Target, a GYD domain-containing protein: MIVRFRYGSTNLNRLFELEDNIEAAIKAAHAGEFDGDEIATDGSDGFLYMFGPSADRLFEVVIPVLKTVDFMRGAEVTRKYGPMGKEVQETTTVLPDK

Starting antibody Fv: VH: QVQLQESGPGLVKPSETLSLTCTVSGGSGLRRFLYWGWIRQPPGKGLEWIGSIRVSGGTNYNPSLKSRVTISVDTSKNQFSLKMNSMTAADTAVYYCARFHTGYLKSTGKGPLFFVKYWGQGTLVTVSS VL: QSALTQPPSVSGAPGQRVAISCTGSSANIGAGYGVHWYQQLPRTAPKLLIYGNSNRFSGVPDRFSGSQSGTSASLVITGLQPEDEADYFCQSYDSSSESLVFGTGTKVTVL

In silico complex, binder last:
């Protein structure tokens, strides 16, 4: 599962805190593993990477955590149903812009 | 929290190859989109970056060391390693494994945002005849 | 290999202010690459204090602050505490060597 988002800051502490919360939620649910981030050097956009046996289960576990922060509004969450690095079926969900 | 632990010989003979392993525990372990690598510190001196690896992206090495350094990763064991050939007394140092944070460049972004997020405990390697 | 230049030592009494300079070149700090700071307590590994010039890492007290101007950077410690006695290193990226480069290190002594 991949999350693409607009961050808008060079201060990454809020992102690091979110990532700790995502990792804790995934671990508690035995849903997979959090695999890290990529963020633009100007803080403009970023990607979060996660893996598990069920992309739908990861989605169910992680979406409530993403909704706790304002910088995830409008984020694009892509569920990939297969191995990373291959062409596989995928579904993209856009988070609410509230 | 992620923990990094170095292991390997504390003593290496001149001209021989150093081989160190870093074991990653806690958090999500060793993963393909994170940056991992090595930094050294000669006793009583400053820090020197040796190189980094991203499992999905390849390796970067300090140009002054590049000809004799190899960093590799074993995701199945949550380990990454350093090999350094042709060791001399000048290579005596504390060797740290590390997890880096690095940003990617956009065409309009500033330069790279590279820093060491987590450090291992360090292991002293002495090169002695 | 380019190193960033720091004073070898600075000292202050508890509660005082100390500042640590970090001087680079147009190939590193002057090119707009971020400056990062590490604290190394005696006989321990370094740990991250400041990243991206002025951002404190999680858990770092607000008495630590960083800034950058031109080819130089500064770490300021206000309200100096005995536990702040350590070595401090700046770090940036150098485009000419395509490497991470560290400062020469500064020992902070609390009097």
């Amino acid at each position: 599962m991949i999350v693409r988002f607009r961050y808008g800051s060079t201060n990454l502490n809020r992102l690091f805190e979110l990532e700790d919360n995502i990792e804790a939620a995934i671990k508690a649910a035995h849903a997979g593993e959090f695999d890290g981030d990529e963020i633009a050097t100007d803080g403009s956009d970023g990607f979060l990477y996660m893996f598990g046996p069920s992309a739908d289960r990861l989605f169910e576990v992680v979406i409530p955590v993403l909704k706790t922060v304002d910088f995830m509004r409008g984020a694009e969450v892509t569920r990939k149903y297969g191995p990373m690095g291959k062409e596989v079926q995928e579904t993209t969900t856009v988070l609410p812009d509230k | 929290q992620v923990q990094l632990q170095e292991s390997g010989p504390g003593l290496v003979k001149p001209s021989e190859t150093l081989s160190l392993t870093c074991t990653v525990s806690g958090g999500s372990g060793l993963r393909r989109f994170l940056y991992w690598g090595w930094i050294r510190q000669p006793p009583g001196k400053g820090l020197e970056w040796i190189g980094s690896i991203r499992v999905s992206g390849g390796t970067n090495y300090n140009p002054s060391l590049k000809s004799r350094v190899t960093i590799s990763v074993d995701t199945s064991k949550n380990q990454f390693s350093l090999k350094m050939n042709s060791m001399t007394a000048a290579d005596t140092a504390v060797y740290y494994c590390a997890r880096f944070h690095t940003g990617y460049l956009k065409s309009t972004g500033k330069g790279p945002l590279f820093f060491v997020k987590y450090w291992g405990q360090g292991t002293l390697v002495t090169v002695s005849s | 290999q380019s190193a960033l230049t720091q004073p070898p030592s600075v000292s202050g009494a508890p509660g005082q202010r100390v500042a640590i300079s970090c001087t680079g070149s147009s190939a590193n700090i002057g090119a707009g690459y971020g400056v990062h700071w590490y604290q190394q307590l005696p006989r321990t590994a370094p740990k991250l204090l400041i990243y991206g010039n002025s951002n404190r890492f999680s858990g770092v007290p607000d008495r630590f602050s960083g800034s950058q101007s031109g080819t130089s950077a500064s770490l300021v410690i206000t309200g100096l505490q005995p536990e702040d006695e350590a070595d401090y290193f700046c770090q940036s990226y150098d485009s000419s060597s395509e490497s991470l480069v560290f400062g020469t290190g500064t020992k902070v002594t609390v009097l």

The site combined a helical surface (Leu12, Asn13, Phe16, Glu19, Asp20, Glu23), an acidic strand from Glu33 to Ile39, and a loop bearing Ala40, Thr41 and Asp45. Binder residues are marked HC (heavy chain) or LC (light chain) and numbered sequentially along each chain; unmarked residues are the target's. All structures and outcomes were computed, not measured.

The first candidate carried HC Phe33Val, HC Tyr104Phe and HC Leu113Gln. HC Phe33 had contacted Asp35, Tyr49 and Met84, HC Tyr104 had hydrogen-bonded to Ile39, Thr41 and Asp45, and HC Leu113 had touched Thr41. With these replacements in place, predicted binding stayed about level, and the starting sequence remained the working design. Phenylalanine kept the backbone bonds to Ile39 and Thr41 but lost Asp45, suggesting that the hydroxyl was dispensable.

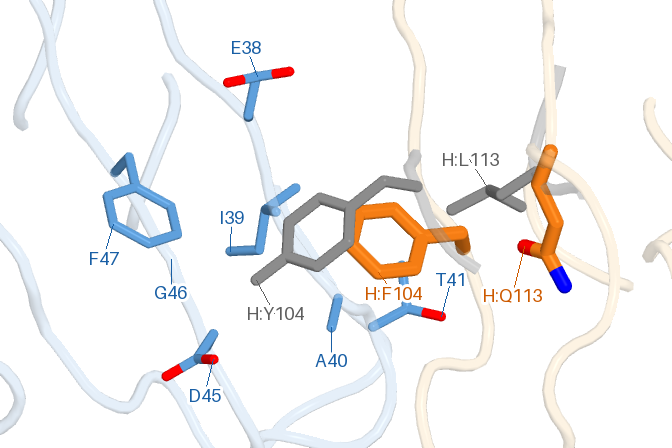
HC Tyr104Phe and HC Leu113Gln near Ile39, Thr41 and Asp45, with old side chains gray, new ones orange and target residues blue. Throughout, dashed lines are the polar contacts of just the one model drawn; the description keeps to bonds found in a majority of the models.

Next came HC Arg31Leu, HC Tyr104Trp and HC Gly109Ala. The arginine had paired with Glu33, the tyrosine had lain along Glu38 to Ala40, and the glycine had no stable partner. Binding was predicted to be comparable, and the set was dropped. The pose shifted, and new contacts, including a salt bridge from HC Arg99 to Glu23, may have offset the lost Glu33 pairing.

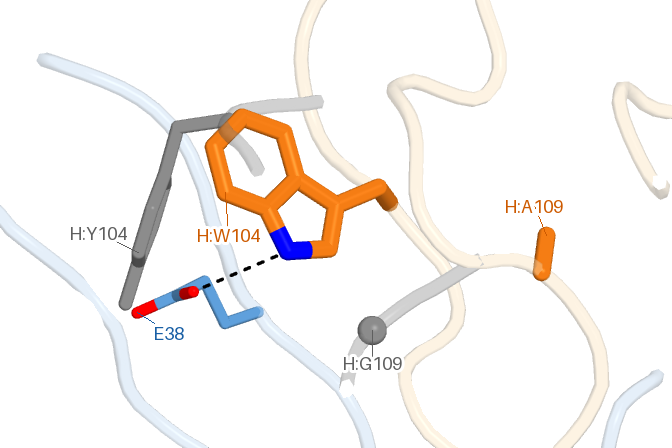
HC Tyr104Trp and HC Gly109Ala with Glu38, the old binder overlaid on the new pose.

HC Phe33Arg, HC Leu105Tyr and HC Lys106Arg altered residues that had contacted Tyr49, Thr41 and Asp45, respectively. The computed comparison was roughly a tie, so the working design stood. Each new side chain retained that partner, including the salt bridge to Asp45, which probably explained the tolerance.

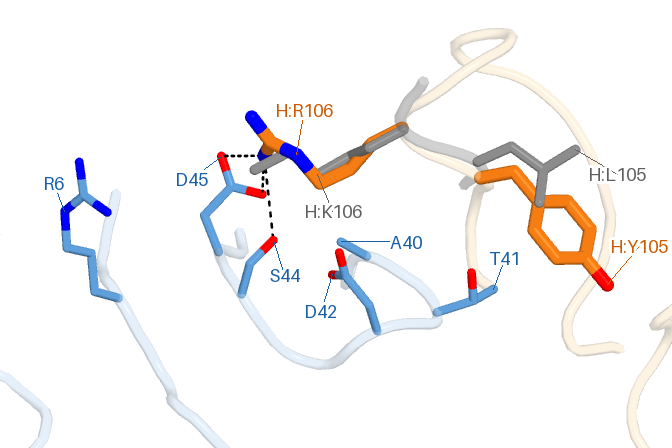
HC Lys106Arg and HC Leu105Tyr near Thr41, Ser44 and Asp45.

HC Leu34Gly, HC Lys106Asp and HC Pro112Asn replaced a leucine resting on Gly36, the lysine paired with Asp45 and a proline grazing Thr41. This candidate was expected to bind about equally well and was not kept. The aspartate gave up the salt bridge and sat near the like-charged Asp42, implying that the Asp45 pairing contributed little or was compensated elsewhere.

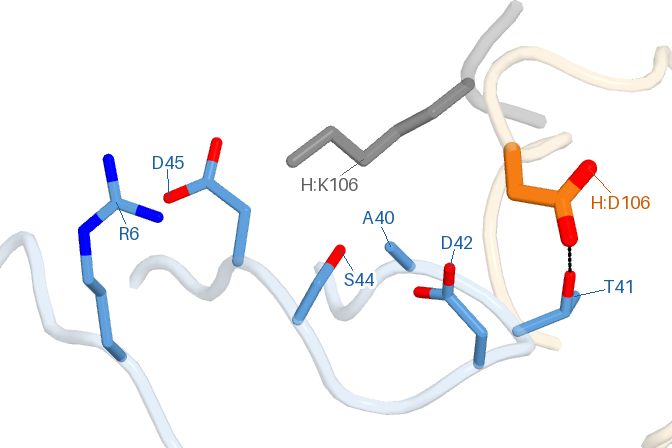
HC Lys106Asp near Arg6, Asp42 and Asp45.

HC Tyr104Phe was then combined with HC Arg54Val and HC Phe115Arg. HC Arg54 had formed a salt bridge with Glu38, and HC Phe115 had only brushed Phe16. The modelled complex was far weaker, and the candidate was discarded. No reliable pose was available to explain this, although the earlier tolerance of HC Tyr104Phe pointed toward the other two replacements.

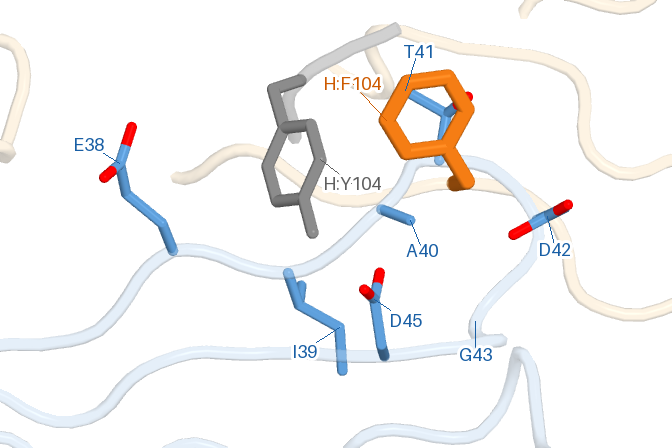
HC Tyr104Phe near Ile39, Thr41 and Asp45, the candidate overlaid on the earlier design's pose.

The following candidate carried HC Leu34Asp, HC Val55Arg and HC Gly103Ala. The leucine had touched Gly36, the valine had no persistent contact, and the glycine had skimmed Ile39 and Thr41. With these in place, predicted binding rose sharply, and this became the working design. HC Arg55 formed salt bridges with Glu33 and Asp35, HC Ala103 settled against Ile39, and HC Asp34 made no lasting contact. HC Arg31 and HC Arg32 gained bridges to Asp20 and Glu33, respectively, while HC Arg54 lost its bridge to Glu38. Better charge matching and the added methyl group were plausible causes, but neither was isolated.

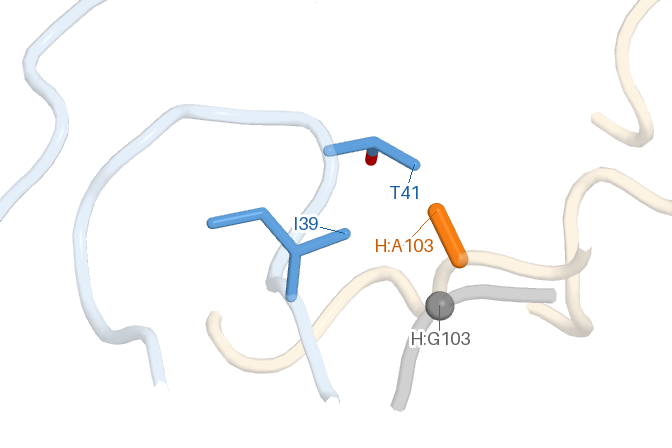
HC Gly103Ala beside Ile39 and Thr41.

HC Arg32Val, HC Ser107Thr and LC Asn55Gly followed. The arginine had bridged Glu33 and Asp35, the serine had no regular partner, and the asparagine had hydrogen-bonded to the Thr10 backbone. Binding was predicted to be much poorer, and the set was rejected. Without a dependable pose, loss of the salt bridges or the Thr10 bond remained only a possible explanation.

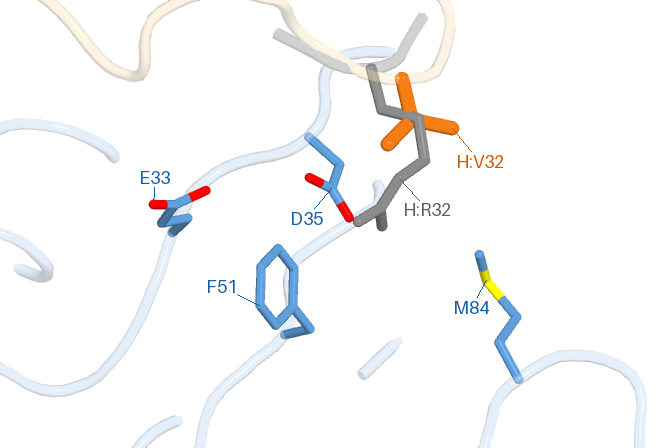
HC Arg32Val near Glu33, Asp35 and Met84.

HC Phe33Leu, HC Gly111Ile and HC Lys117Arg changed a ring lying against the acidic strand and Tyr49, a glycine without stable contacts, and a lysine resting on Phe16. The predicted advantage went to the candidate, which became the working design. HC Leu33 kept the backbone bond to Asp35 and reached Asp37, HC Arg117 added a salt bridge to Asp20, and HC Ile111 found no partner. A closer fit to the strand or the extra charge pair may have helped.

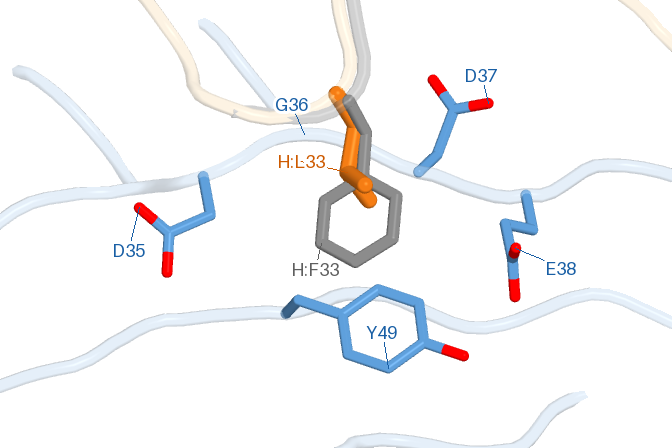
HC Phe33Leu near Asp35, Asp37 and Tyr49.

HC Arg31Leu was next paired with HC Thr102Gly and LC Phe57Ile. By now the arginine bridged Glu19, Asp20 and Glu23, while the threonine grazed Asp37 and Ile39 and the phenylalanine touched Phe16. The candidate was expected to bind far worse and was dropped. HC Leu31 contacted only Phe34, and HC Arg117 lost Asp20, although LC Ile57 still met Phe16. HC Arg31Leu had been tolerated earlier, so the arginine may have mattered more once it engaged the helical acids.

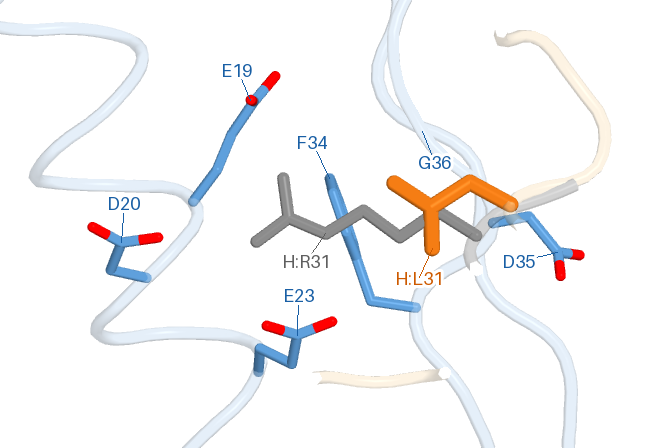
HC Arg31Leu near Glu19, Asp20, Glu23 and Phe34.

HC Ser28Ala, HC Leu33Arg and HC Tyr104Trp replaced residues lying against Glu23, Asp35 to Asp37, and Glu38 to Ala40, respectively. When they were introduced, the computed complex was much weaker, and the working design stood. HC Arg33 gained a bridge to Glu38 but left Asp37, and neither HC Trp104 nor HC Ala103 packed against Ile39. Arginine and tryptophan had each been tolerated at these positions in the starting design, suggesting that any cost depended on the surrounding interface.

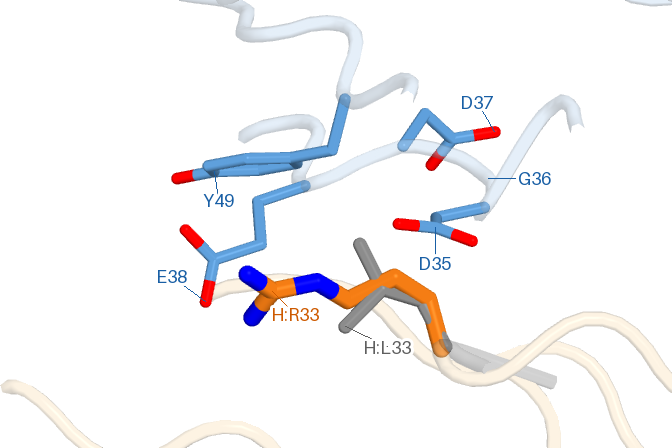
HC Leu33Arg near Asp37, Glu38 and Tyr49.

Another candidate combined HC Ser28Arg, HC Arg55Lys and HC Tyr104Arg, at positions that had contacted Glu23, Glu33 and Glu38 to Ala40, respectively. Predicted binding fell steeply, and none was retained. The lysine preserved the Glu33 bridge, and the new arginines paired with Asp20 and Asp45, but packing around Ile39 and Thr41 diminished. Additional salt bridges apparently could not replace that close fit.

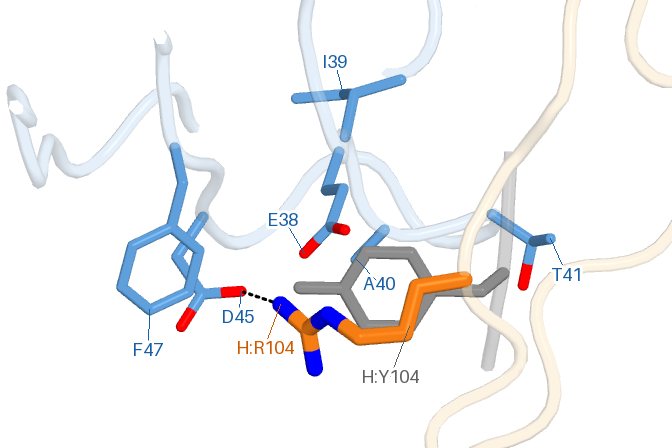
HC Tyr104Arg near Ile39, Ala40 and Asp45.

HC Leu33Asn, HC Ala103Thr and HC Phe115Leu altered the leucine on the acidic strand, the alanine against Ile39 and Thr41, and a ring now resting on Phe16. Binding was predicted to be far poorer, so the set was discarded. The threonine added a hydrogen bond to Thr41, but HC Asn33 lost Asp37 and HC Leu115 lost Phe16. Reduced nonpolar packing was a likely contributor.

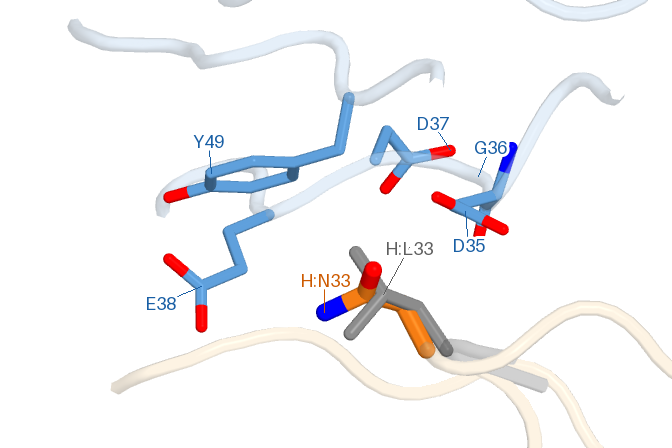
HC Leu33Asn near Asp35, Asp37 and Tyr49.

HC Leu105Phe, HC Arg117Asn and LC Ser58Thr came next. The leucine and serine had grazed Thr41 and Asn13, respectively, while the arginine had engaged Phe16 and Asp20. The computed comparison was about even, leaving the working design unchanged. HC Phe105 leaned on Thr41 and HC Asn117 lost both partners, suggesting that this Asp20 bridge was not essential.

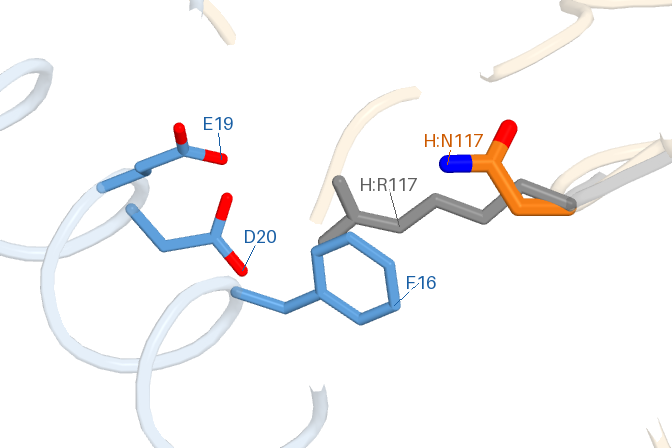
HC Arg117Asn near Phe16, Glu19 and Asp20.

HC Arg32Lys, HC Tyr104Thr and HC Phe115Ser replaced the arginine bridging Glu33 and Asp35 and the rings against Ile39 and Phe16. The candidate was expected to bind worse and was not kept. The backbone hydrogen bonds survived, but both salt bridges and the packing of both rings disappeared. Backbone pairing alone seemed insufficient, and lysine may have been unable to span two acids as arginine's broader guanidinium group had.

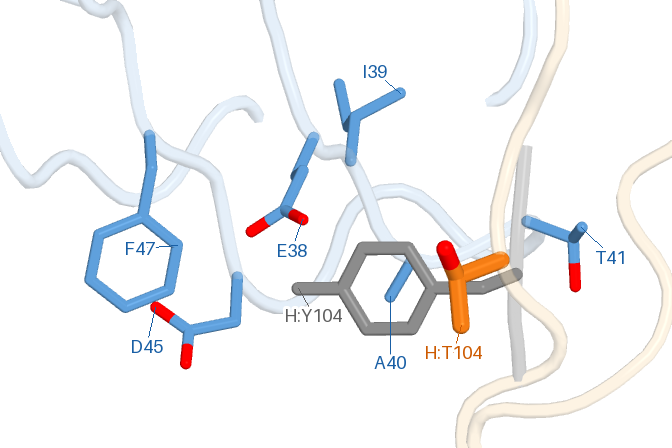
HC Tyr104Thr near Glu38, Ile39 and Ala40.

HC Arg32Ser, HC Leu113Tyr and HC Arg117Asp changed the same bridging arginine, a leucine on Thr41 and the arginine paired with Asp20. When they were introduced, the modelled complex was weaker, and the working design stood. Serine hydrogen-bonded to Asp35, tyrosine kept Thr41, and aspartate had no stable contact. HC Arg31 and HC Arg55 also each lost a salt bridge, consistent with a penalty for reducing positive charge over this acidic surface.

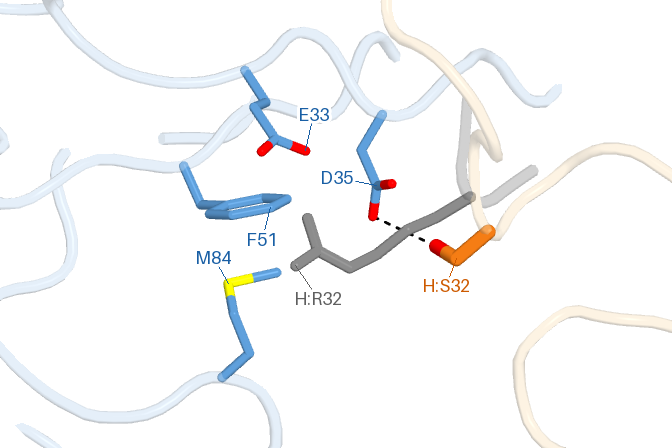
HC Arg32Ser near Glu33, Asp35 and Met84.

HC Leu105Asp, HC Pro112Ser and HC Leu113Glu all affected residues that had touched or grazed Thr41. With these in place, predicted binding stayed roughly level, and they were not adopted. Glutamate still rested on Thr41, while the other two only brushed it. These positions were probably exposed enough to accept polar or acidic side chains.

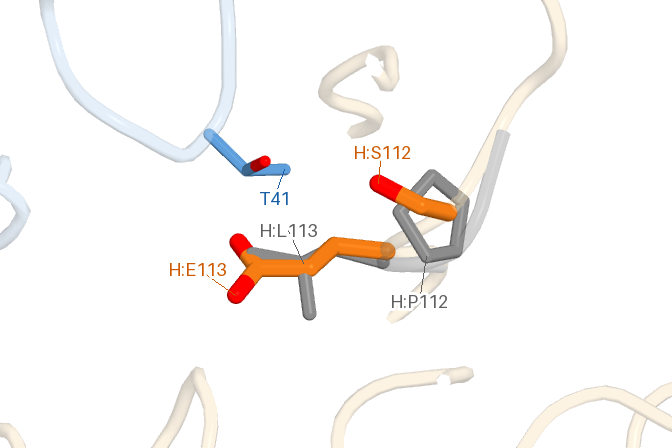
HC Leu113Glu and HC Pro112Ser beside Thr41.

HC Arg32Asn, HC Leu33Gly and LC Arg56Leu replaced two residues that had paired with the Asp35 backbone and one whose backbone had bonded to Asn13. Binding was predicted to be much poorer, and the candidate was rejected. The Asn13 bond persisted, but both backbone pairings and the HC Arg32 salt bridges were lost, leaving asparagine hydrogen-bonded to Asp35. Glycine's flexibility and lack of a side chain may have loosened the loop's hold on the strand.

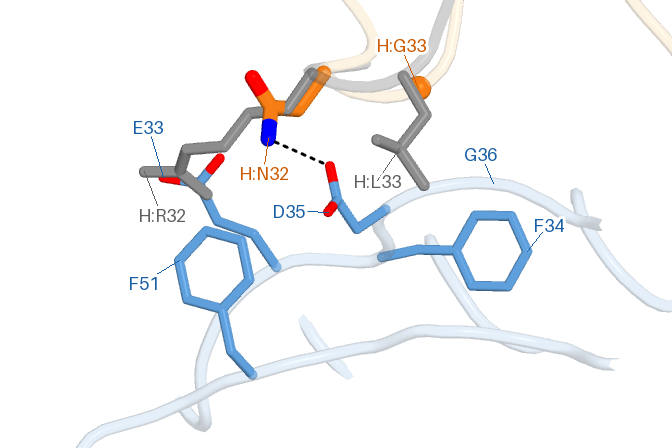
HC Arg32Asn and HC Leu33Gly near Glu33, Asp35 and Gly36, the old binder overlaid on the new pose.

The best design overall carried HC Phe33Leu, HC Leu34Asp, HC Val55Arg, HC Gly103Ala, HC Gly111Ile and HC Lys117Arg. It had a confidently modelled interface and was predicted to bind far better than the starting Fv.

Final sequence: VH: QVQLQESGPGLVKPSETLSLTCTVSGGSGLRRLDYWGWIRQPPGKGLEWIGSIRRSGGTNYNPSLKSRVTISVDTSKNQFSLKMNSMTAADTAVYYCARFHTAYLKSTGKIPLFFVRYWGQGTLVTVSS VL: QSALTQPPSVSGAPGQRVAISCTGSSANIGAGYGVHWYQQLPRTAPKLLIYGNSNRFSGVPDRFSGSQSGTSASLVITGLQPEDEADYFCQSYDSSSESLVFGTGTKVTVL

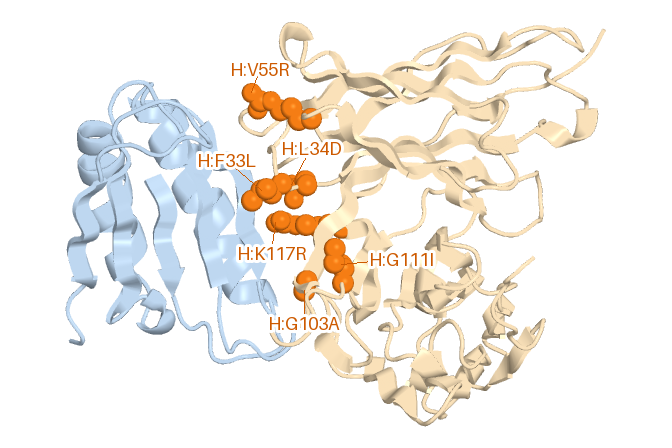
The final complex, with the target pale blue, the binder pale orange and side chains that differ from the start as orange spheres.

Because replacements came in groups, preferences at single positions remained inferences. The predictions favored arginines at HC 31, 32 and 55, facing Glu19, Asp20, Glu23, Glu33 and Asp35. They also favored backbone pairing with Asp35, Ile39 and Thr41, supported by leucine at HC 33, alanine at HC 103 and tyrosine at HC 104. Aromatic residues at HC 115 and LC 57 covered Phe16, while the unvaried LC Tyr51 hydrogen-bonded to Asn11 and Asn13. HC 105, 106, 112 and 113 accepted varied chemistry. The changes to avoid, by these predictions, were removing the three arginines, placing glycine or a small polar residue at HC 33, and trading packing at Ile39 or Phe16 for extra polar contacts.